A nanobody against a Dehalococcoidales polymer-forming cytoskeletal protein

The starting design was a 116-residue nanobody that sat against loops and strand residues of a polymer-forming cytoskeletal protein from a Dehalococcoidales bacterium, using all three CDRs and part of its framework. All structures and outcomes here were computed, not measured.

Target sequence: MVQKEGLNLNLVVDENYPGLLKKGAEYRLDDDLKSDFNIEIKLDKRLVVWGYIDAKRNIKSNQSLKAEGQIKAGYSIDIADGDIESYETINAGMDIIASGSVKASYCIEASGSIKAGKMIKSGWDLKSGIDIESGLSIESGEGIKAGGSIKATHDIRSDKRIEAGGDIESGWGIRAVLYISCDGTLSAPYGVFAGVCTWKEIPTDDNIVETRDRKVICRKLICGEVLYGILEEKES

Starting nanobody: QVQLQESGGGLVQPGGSLRLSCAASGDTFDIYAMGWYRQSPGKQRELVATIFYDGVTFHVYSVKGRFTISRENAKNAWYLQMNSLKPEDTGVYYCHALIGYKRESWGQGTQVTVSS

Here is the predicted structure of the unmutated complex.
């Protein structure tokens, strides 16, 4: 039991943090960052962690944050002025919020919302319990799923499926390899493409896309056209 | 406005190849998607292949492995390399530019005939 009344047990990373290396335009840490409480990063440049970052509560950083391992918070992740990037996963028990981009080589998952001032990009699944919102594009190498709405000012693209419990709104186009489904309205001025077949050869029967999931399911398409796929509006 | 000019159509035997070209002129900085459609006799115009502004390509299943869309940004041109042609590929091929919301351009079409 580690309890000191009146002491802040948060892990604070400022320029005096032990083992922090100043590398020109960034700081580097050749170690993990782990806290049973919050992790607070207070630097004037981005921090690159050659390890993982794990807080049982919040992770907060005033500048960009990059890790070679996972970035995990029991509550929220909040980047005030910059990007967040992991070469593995980014996971939060509540929200993931960055003024810049949110990028992971594997999954990005939040039980709350995922909001980026710029792009959101995952190599694998992108999942939220509530909304996914990007100031640019949203891209996933696998599925995109939100309990609420998915909104981007540019493209929304998935190499599998796009699913939302609310609306799906793109300022440009929406593209999915399998299908697009939402319970609300769909908007994509530059068009909706579902059931696209990539150039790469796919030799198994379960990879034949043309006769399978080309559906675009929504309550109503309010802007744009389905340029490839089969539109199915719910509750006629 | 964007104007499109196709070339490269013609008569070819089954198993043969053709290369269609589309040259774009005018205001070409905002093209979101560049594509090829075809219209067979008695049928509606259908998508064949598209290449998006970010370089992502898309081919419909019936031409997968036989047709390849590509582009050459320096020349404002895109191409459809058609190999292993079949009689069912016969039709008028149109290049298409999707420039933005409610803005698109079509070429005049070029005839492709595959017959023995």
């Amino acid at each position: 039991m580690v309890q000191k009344e009146g002491l802040n047990l948060n892990l604070v990373v400022d320029e005096n943090y032990p083992g922090l290396l100043k590398k020109g335009a960034e700081y580097r840490l050749d170690d993990d960052l782990k806290s049973d409480f919050n992790i607070e990063i207070k630097l004037d440049k981005r921090l690159v962690v050659w390890g993982y970052i794990d807080a049982k509560r919040n992770i907060k950083s005033n500048q960009s944050l990059k890790a070679e391992g996972q970035i995990k918070a029991g509550y929220s992740i909040d980047i005030a002025d910059g990007d967040i990037e992991s070469y593995e996963t980014i996971n939060a028990g509540m929200d993931i919020i960055a003024s810049g981009s949110v990028k992971a080589s594997y999954c990005i998952e939040a039980s709350g919302s995922i909001k980026a001032g710029k792009m959101i990009k995952s190599g694998w699944d992108l999942k939220s319990g509530i909304d996914i919102e990007s100031g640019l594009s949203i891209e996933s190498g696998e599925g995109i799923k939100a309990g609420g709405s998915i909104k981007a000012t540019h493209d929304i693209r998935s190499d599998k499926r796009i699913e939302a419990g609310g609306d799906i709104e793109s300022g440009w186009g929406i593209r999915a390899v399998l299908y697009i489904s939402c319970d609300g309205t769909l908007s994509a001025p530059y068009g909706v493409f579902a059931g696209v077949c990539t150039w790469k050869e796919i030799p198994t029967d379960d990879n034949i896309v043309e006769t399978r999931d080309r559906k675009v399911i929504c309550r109503k398409l309010i802007c744009g056209e389905v340029l490839y796929g089969i539109l199915e509006e719910k509750e006629s | 406005q964007v104007q499109l000019q196709e070339s490269g159509g013609g008569l070819v035997q089954p198993g043969g190849s053709l290369r269609l070209s589309c040259a774009a002129s005018g205001d070409t900085f905002d093209i979101y998607a560049m594509g090829w459609y075809r219209q067979s006799p008695g049928k509606q115009r259908e998508l064949v292949a598209t290449i998006f502004y970010d370089g992502v390509t898309f081919h419909v299943y019936s031409v997968k492995g036989r047709f390849t869309i590509s582009r050459e940004n320096a020349k404002n041109a895109w191409y459809l390399q058609m190999n292993s042609l079949k009689p069912e590929d016969t039709g008028v091929y149109y290049c298409h530019a999707l420039i933005g919301y409610k803005r698109e351009s079509w070429g005049q079409g070029t005839q492709v005939t595959v017959s023995s």

Numbering is sequential along each chain, with no antibody scheme applied. Binder Tyr32 and Tyr53 met target Asp155 and Trp172, while binder Phe52 and Asp54 met target Arg175. In CDR3, Tyr101 lay against target Pro189 and Cys223. The binder stretch from Phe58 to Lys64 covered target loop residues including Val196, Cys197, Trp199, Ile208 and Tyr228. Each mutant was made from, and compared with, the working design, meaning the best one up to that point.

In silico, the G100A mutant's affinity declined relative to the working design. Gly100 in CDR3 only grazed target Tyr190, and alanine did the same, so the contacts did not explain the decline.

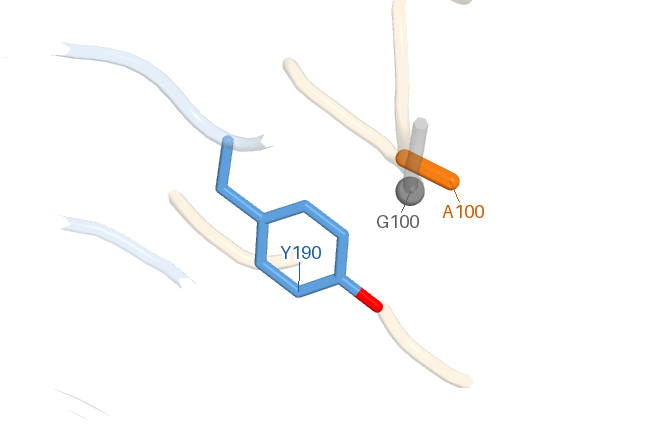
G100A beside target Tyr190, with the old side chain in gray, the new one in orange and target residues in blue. The close-ups each come from a single predicted structure, whose polar contacts are dashed; only those that persist from model to model count as bonds in the text.

D54T was expected to weaken binding greatly. Asp54 in CDR2 had formed a salt bridge with target Arg175, despite lying near the like charge of target Asp155. With neutral threonine the nanobody could not be placed reliably, suggesting that the salt bridge outweighed the repulsion.

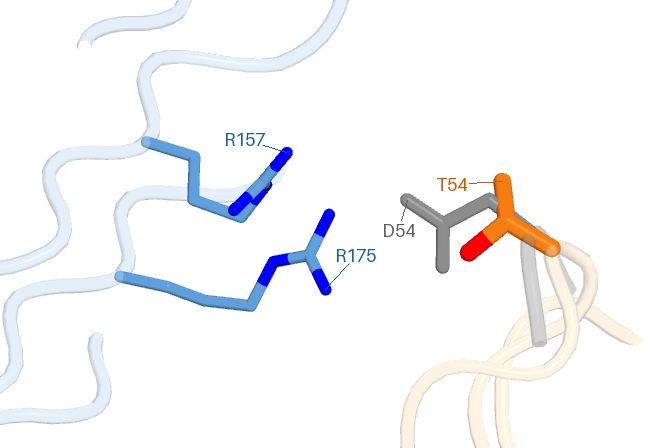
D54T overlaid on the earlier design's pose, with target Arg157 and Arg175.

Y32L was predicted to be strongly unfavorable. Tyr32 in CDR1 had rested against target Asp155, Trp172 and Tyr190, hydrogen bonding to Asp155 and the Gly173 backbone. Leucine has neither a flat ring nor a hydroxyl, which may be why no dependable complex emerged.

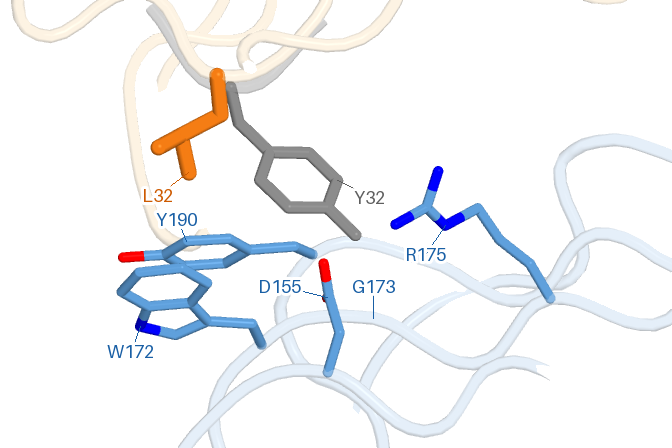
Y32L overlaid on the earlier design's pose, with target Asp155, Trp172, Gly173 and Tyr190.

Binding-wise, the Y53K mutant was modelled as impaired. Tyr53 in CDR2 had hydrogen bonded to target Asp155 and leaned on Trp172, whereas lysine made no lasting contact. A flexible positive side chain was apparently a poor substitute for the ring, even with an acid nearby.

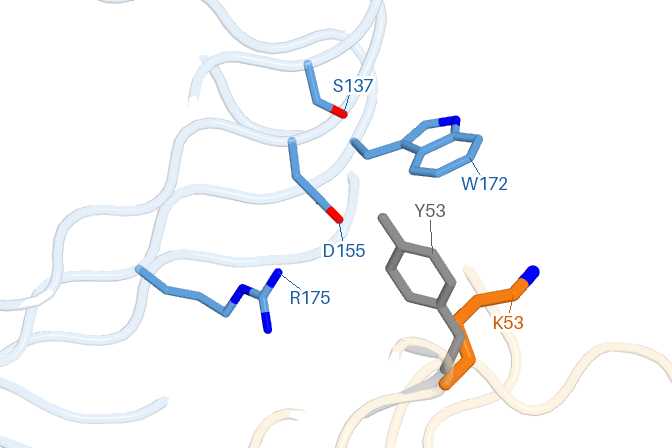
Y53K with target Ser137, Asp155, Trp172 and Arg175.

In a word, the prediction for G100D was worse. Aspartate pressed against target Tyr190, which glycine had only brushed. The added contact may not have repaid the cost of shielding a charge from water or restricting the CDR3 backbone. The starting sequence remained the working design.

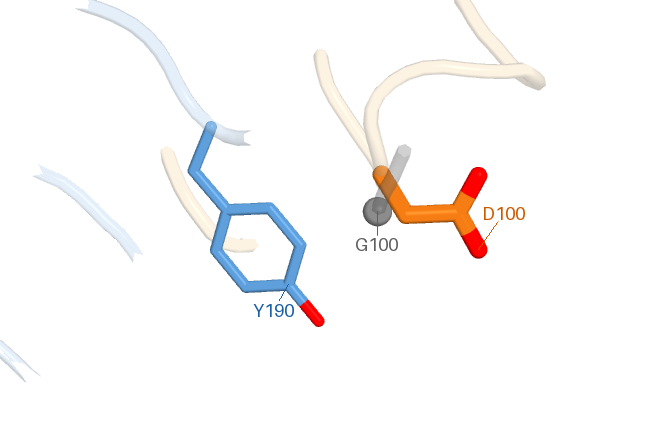
G100D with target Tyr190.

Per the model, F58A enhanced recognition of the target. Phe58 in CDR2 had contacted target Val196, Cys197 and Tyr228, while alanine touched only Val196. A gain despite lost contact suggested that the ring had crowded this part of the interface. F58A was carried forward.

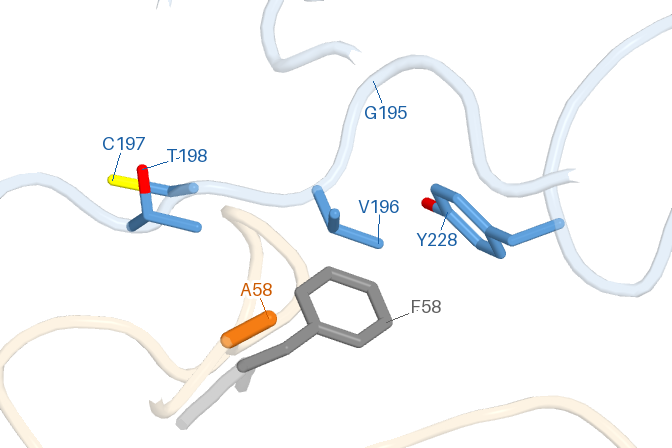
F58A with target Val196, Cys197, Thr198 and Tyr228.

The T57N mutant's computed affinity improved over the new working design. Threonine and asparagine at this CDR2 position both merely skirted target Cys197 and Thr198, so the contacts offered no explanation. T57N was kept alongside F58A.

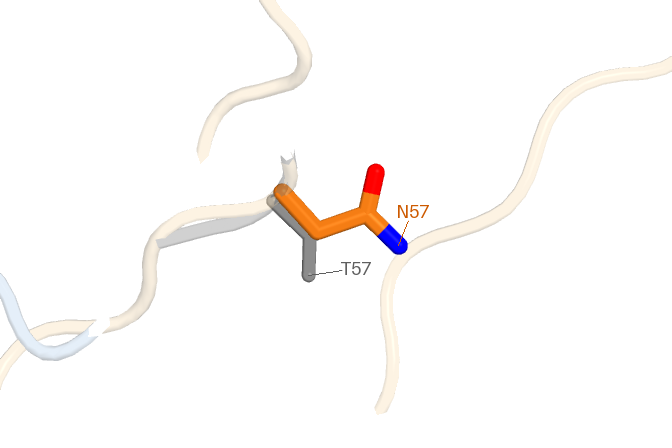
T57N, with no target residue near enough to be drawn.

G100A, repeated on this background, was expected to weaken binding. Alanine now made fuller contact with target Tyr190, and binder His59 gained contact with target Cys197. However, binder Tyr61 left target Ile208, and binder Lys64 lost both its contact with target Cys197 and its hydrogen bond to the Trp199 backbone. The added methyl may have shifted the whole nanobody, and Gly100 was retained.

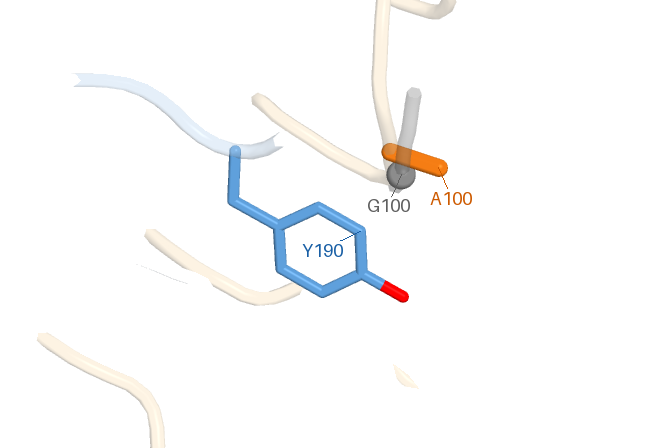
G100A on the T57N and F58A background, with target Tyr190.

The reversion A58F was predicted to be unfavorable. The restored ring reached target Phe193 and Thr198 as well as Val196, but packing was lost between binder Tyr53 and target Asp155, binder Val56 and target Thr198, and binder Tyr61 and target Ile208. This fitted the idea that bulk here held other parts of the interface apart, and Ala58 stayed.

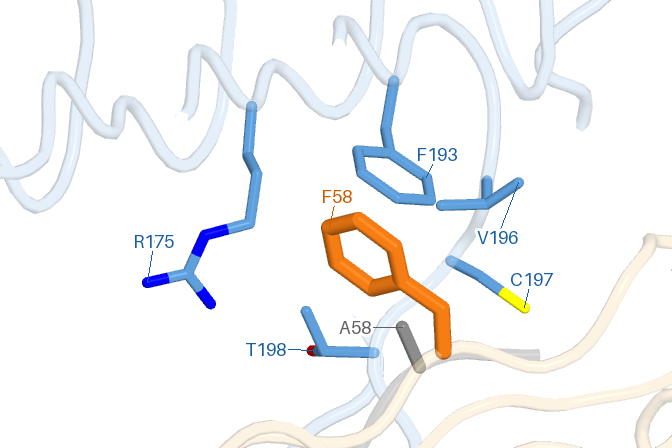
A58F with target Phe193, Val196, Cys197 and Thr198.

Modelled binding was severely impaired in the Y32K mutant. Tyr32 had still been hydrogen bonded to target Asp155 and nestled against Trp172 and Tyr190, but with lysine the nanobody's placement became uncertain. The chance of a salt bridge to Asp155 seemingly could not replace the aromatic fit.

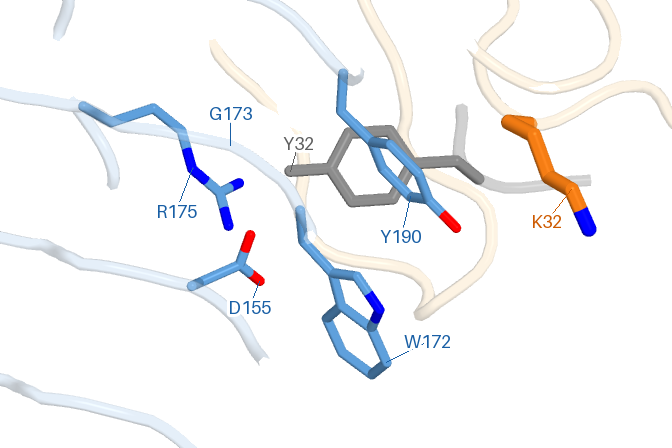
Y32K with target Asp155, Trp172 and Tyr190.

Summed up in a word, Y101M was computed to be worse. Tyr101 in CDR3 had spanned target Pro189, Tyr190 and Cys223 in the working design, while methionine reached only Pro189. The broad ring probably covered these loops better than a narrow, flexible chain could.

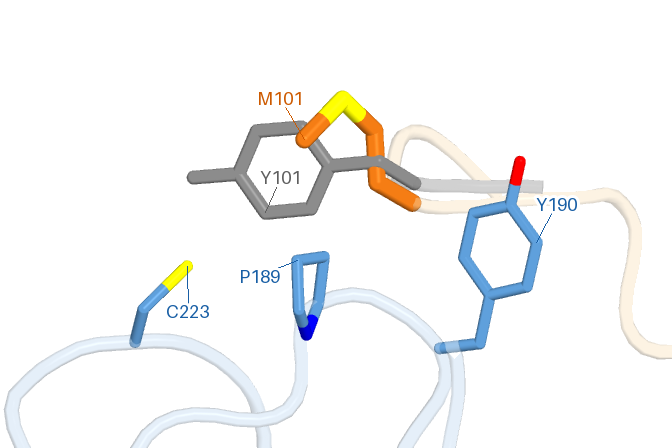
Y101M with target Pro189, Tyr190 and Cys223.

According to the model, D54P sharply impaired recognition of the target. Proline removed the negative charge near target Glu139 and Asp155, but also the salt bridge to Arg175, and no reliable binding mode was found. It may have distorted CDR2, although the lost salt bridge was the simplest explanation shared with D54T.

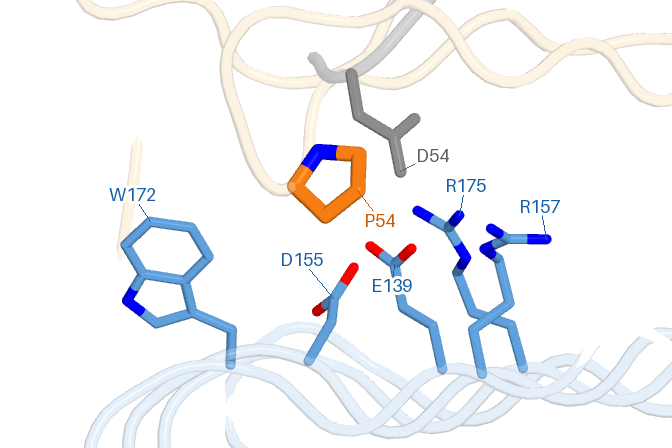
D54P overlaid on the earlier design's pose, with target Glu139, Asp155 and Arg175.

In silico, the Y32H mutant's affinity fell far below that of the working design. Histidine stayed against target Trp172 and Tyr190, and binder Leu98 gained contact with Tyr190, but the packing and hydrogen bond with target Asp155 disappeared. A ring alone thus seemed insufficient without tyrosine's reach to that acid. The working design still carried only T57N and F58A.

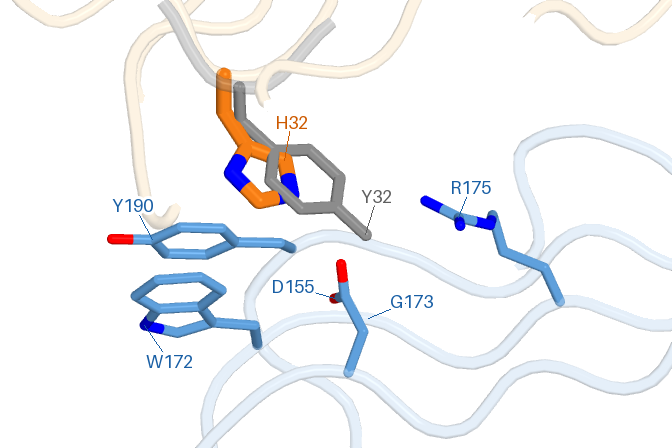
Y32H with target Asp155, Trp172, Gly173 and Tyr190.

Y53W was expected to improve binding. In the working design, Tyr53 touched target Asp155 and Trp172 but no longer made the hydrogen bond seen at the start. Tryptophan kept both contacts and hydrogen bonded to Asp155, plausibly because its indole combined a broad face with a well-placed NH donor. The change was kept.

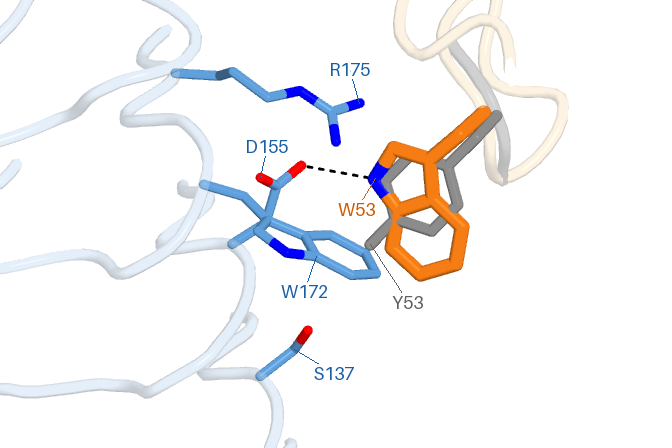
Y53W with target Ser137, Asp155, Trp172 and Arg175.

The best design overall combined Y53W, T57N and F58A. It was predicted to bind far better than the start, and its interface was modelled with confidence.

Final nanobody: QVQLQESGGGLVQPGGSLRLSCAASGDTFDIYAMGWYRQSPGKQRELVATIFWDGVNAHVYSVKGRFTISRENAKNAWYLQMNSLKPEDTGVYYCHALIGYKRESWGQGTQVTVSS

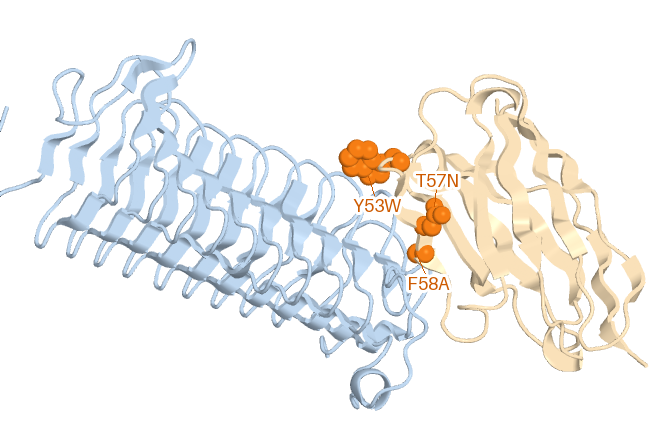
The whole final complex, with the target in pale blue, the binder in pale orange and the Y53W, T57N and F58A side chains as orange spheres.

Against this target, the predictions favored aromatic hydrogen-bond donors facing target Asp155 and Trp172, with tyrosine at binder position 32 and tryptophan at 53. They also favored aspartate at 54 to pair with target Arg175, and tyrosine at 101 to cover target Pro189, Tyr190 and Cys223. Small residues did best at two other binder positions, alanine at 58 beside target Val196 and glycine at 100 beside target Tyr190, while asparagine was preferred to threonine at 57 for no evident reason. The changes to avoid most were replacements of binder Tyr32 or Asp54. Smaller predicted penalties came with lysine at 53, methionine at 101, phenylalanine at 58, and alanine or aspartate at 100.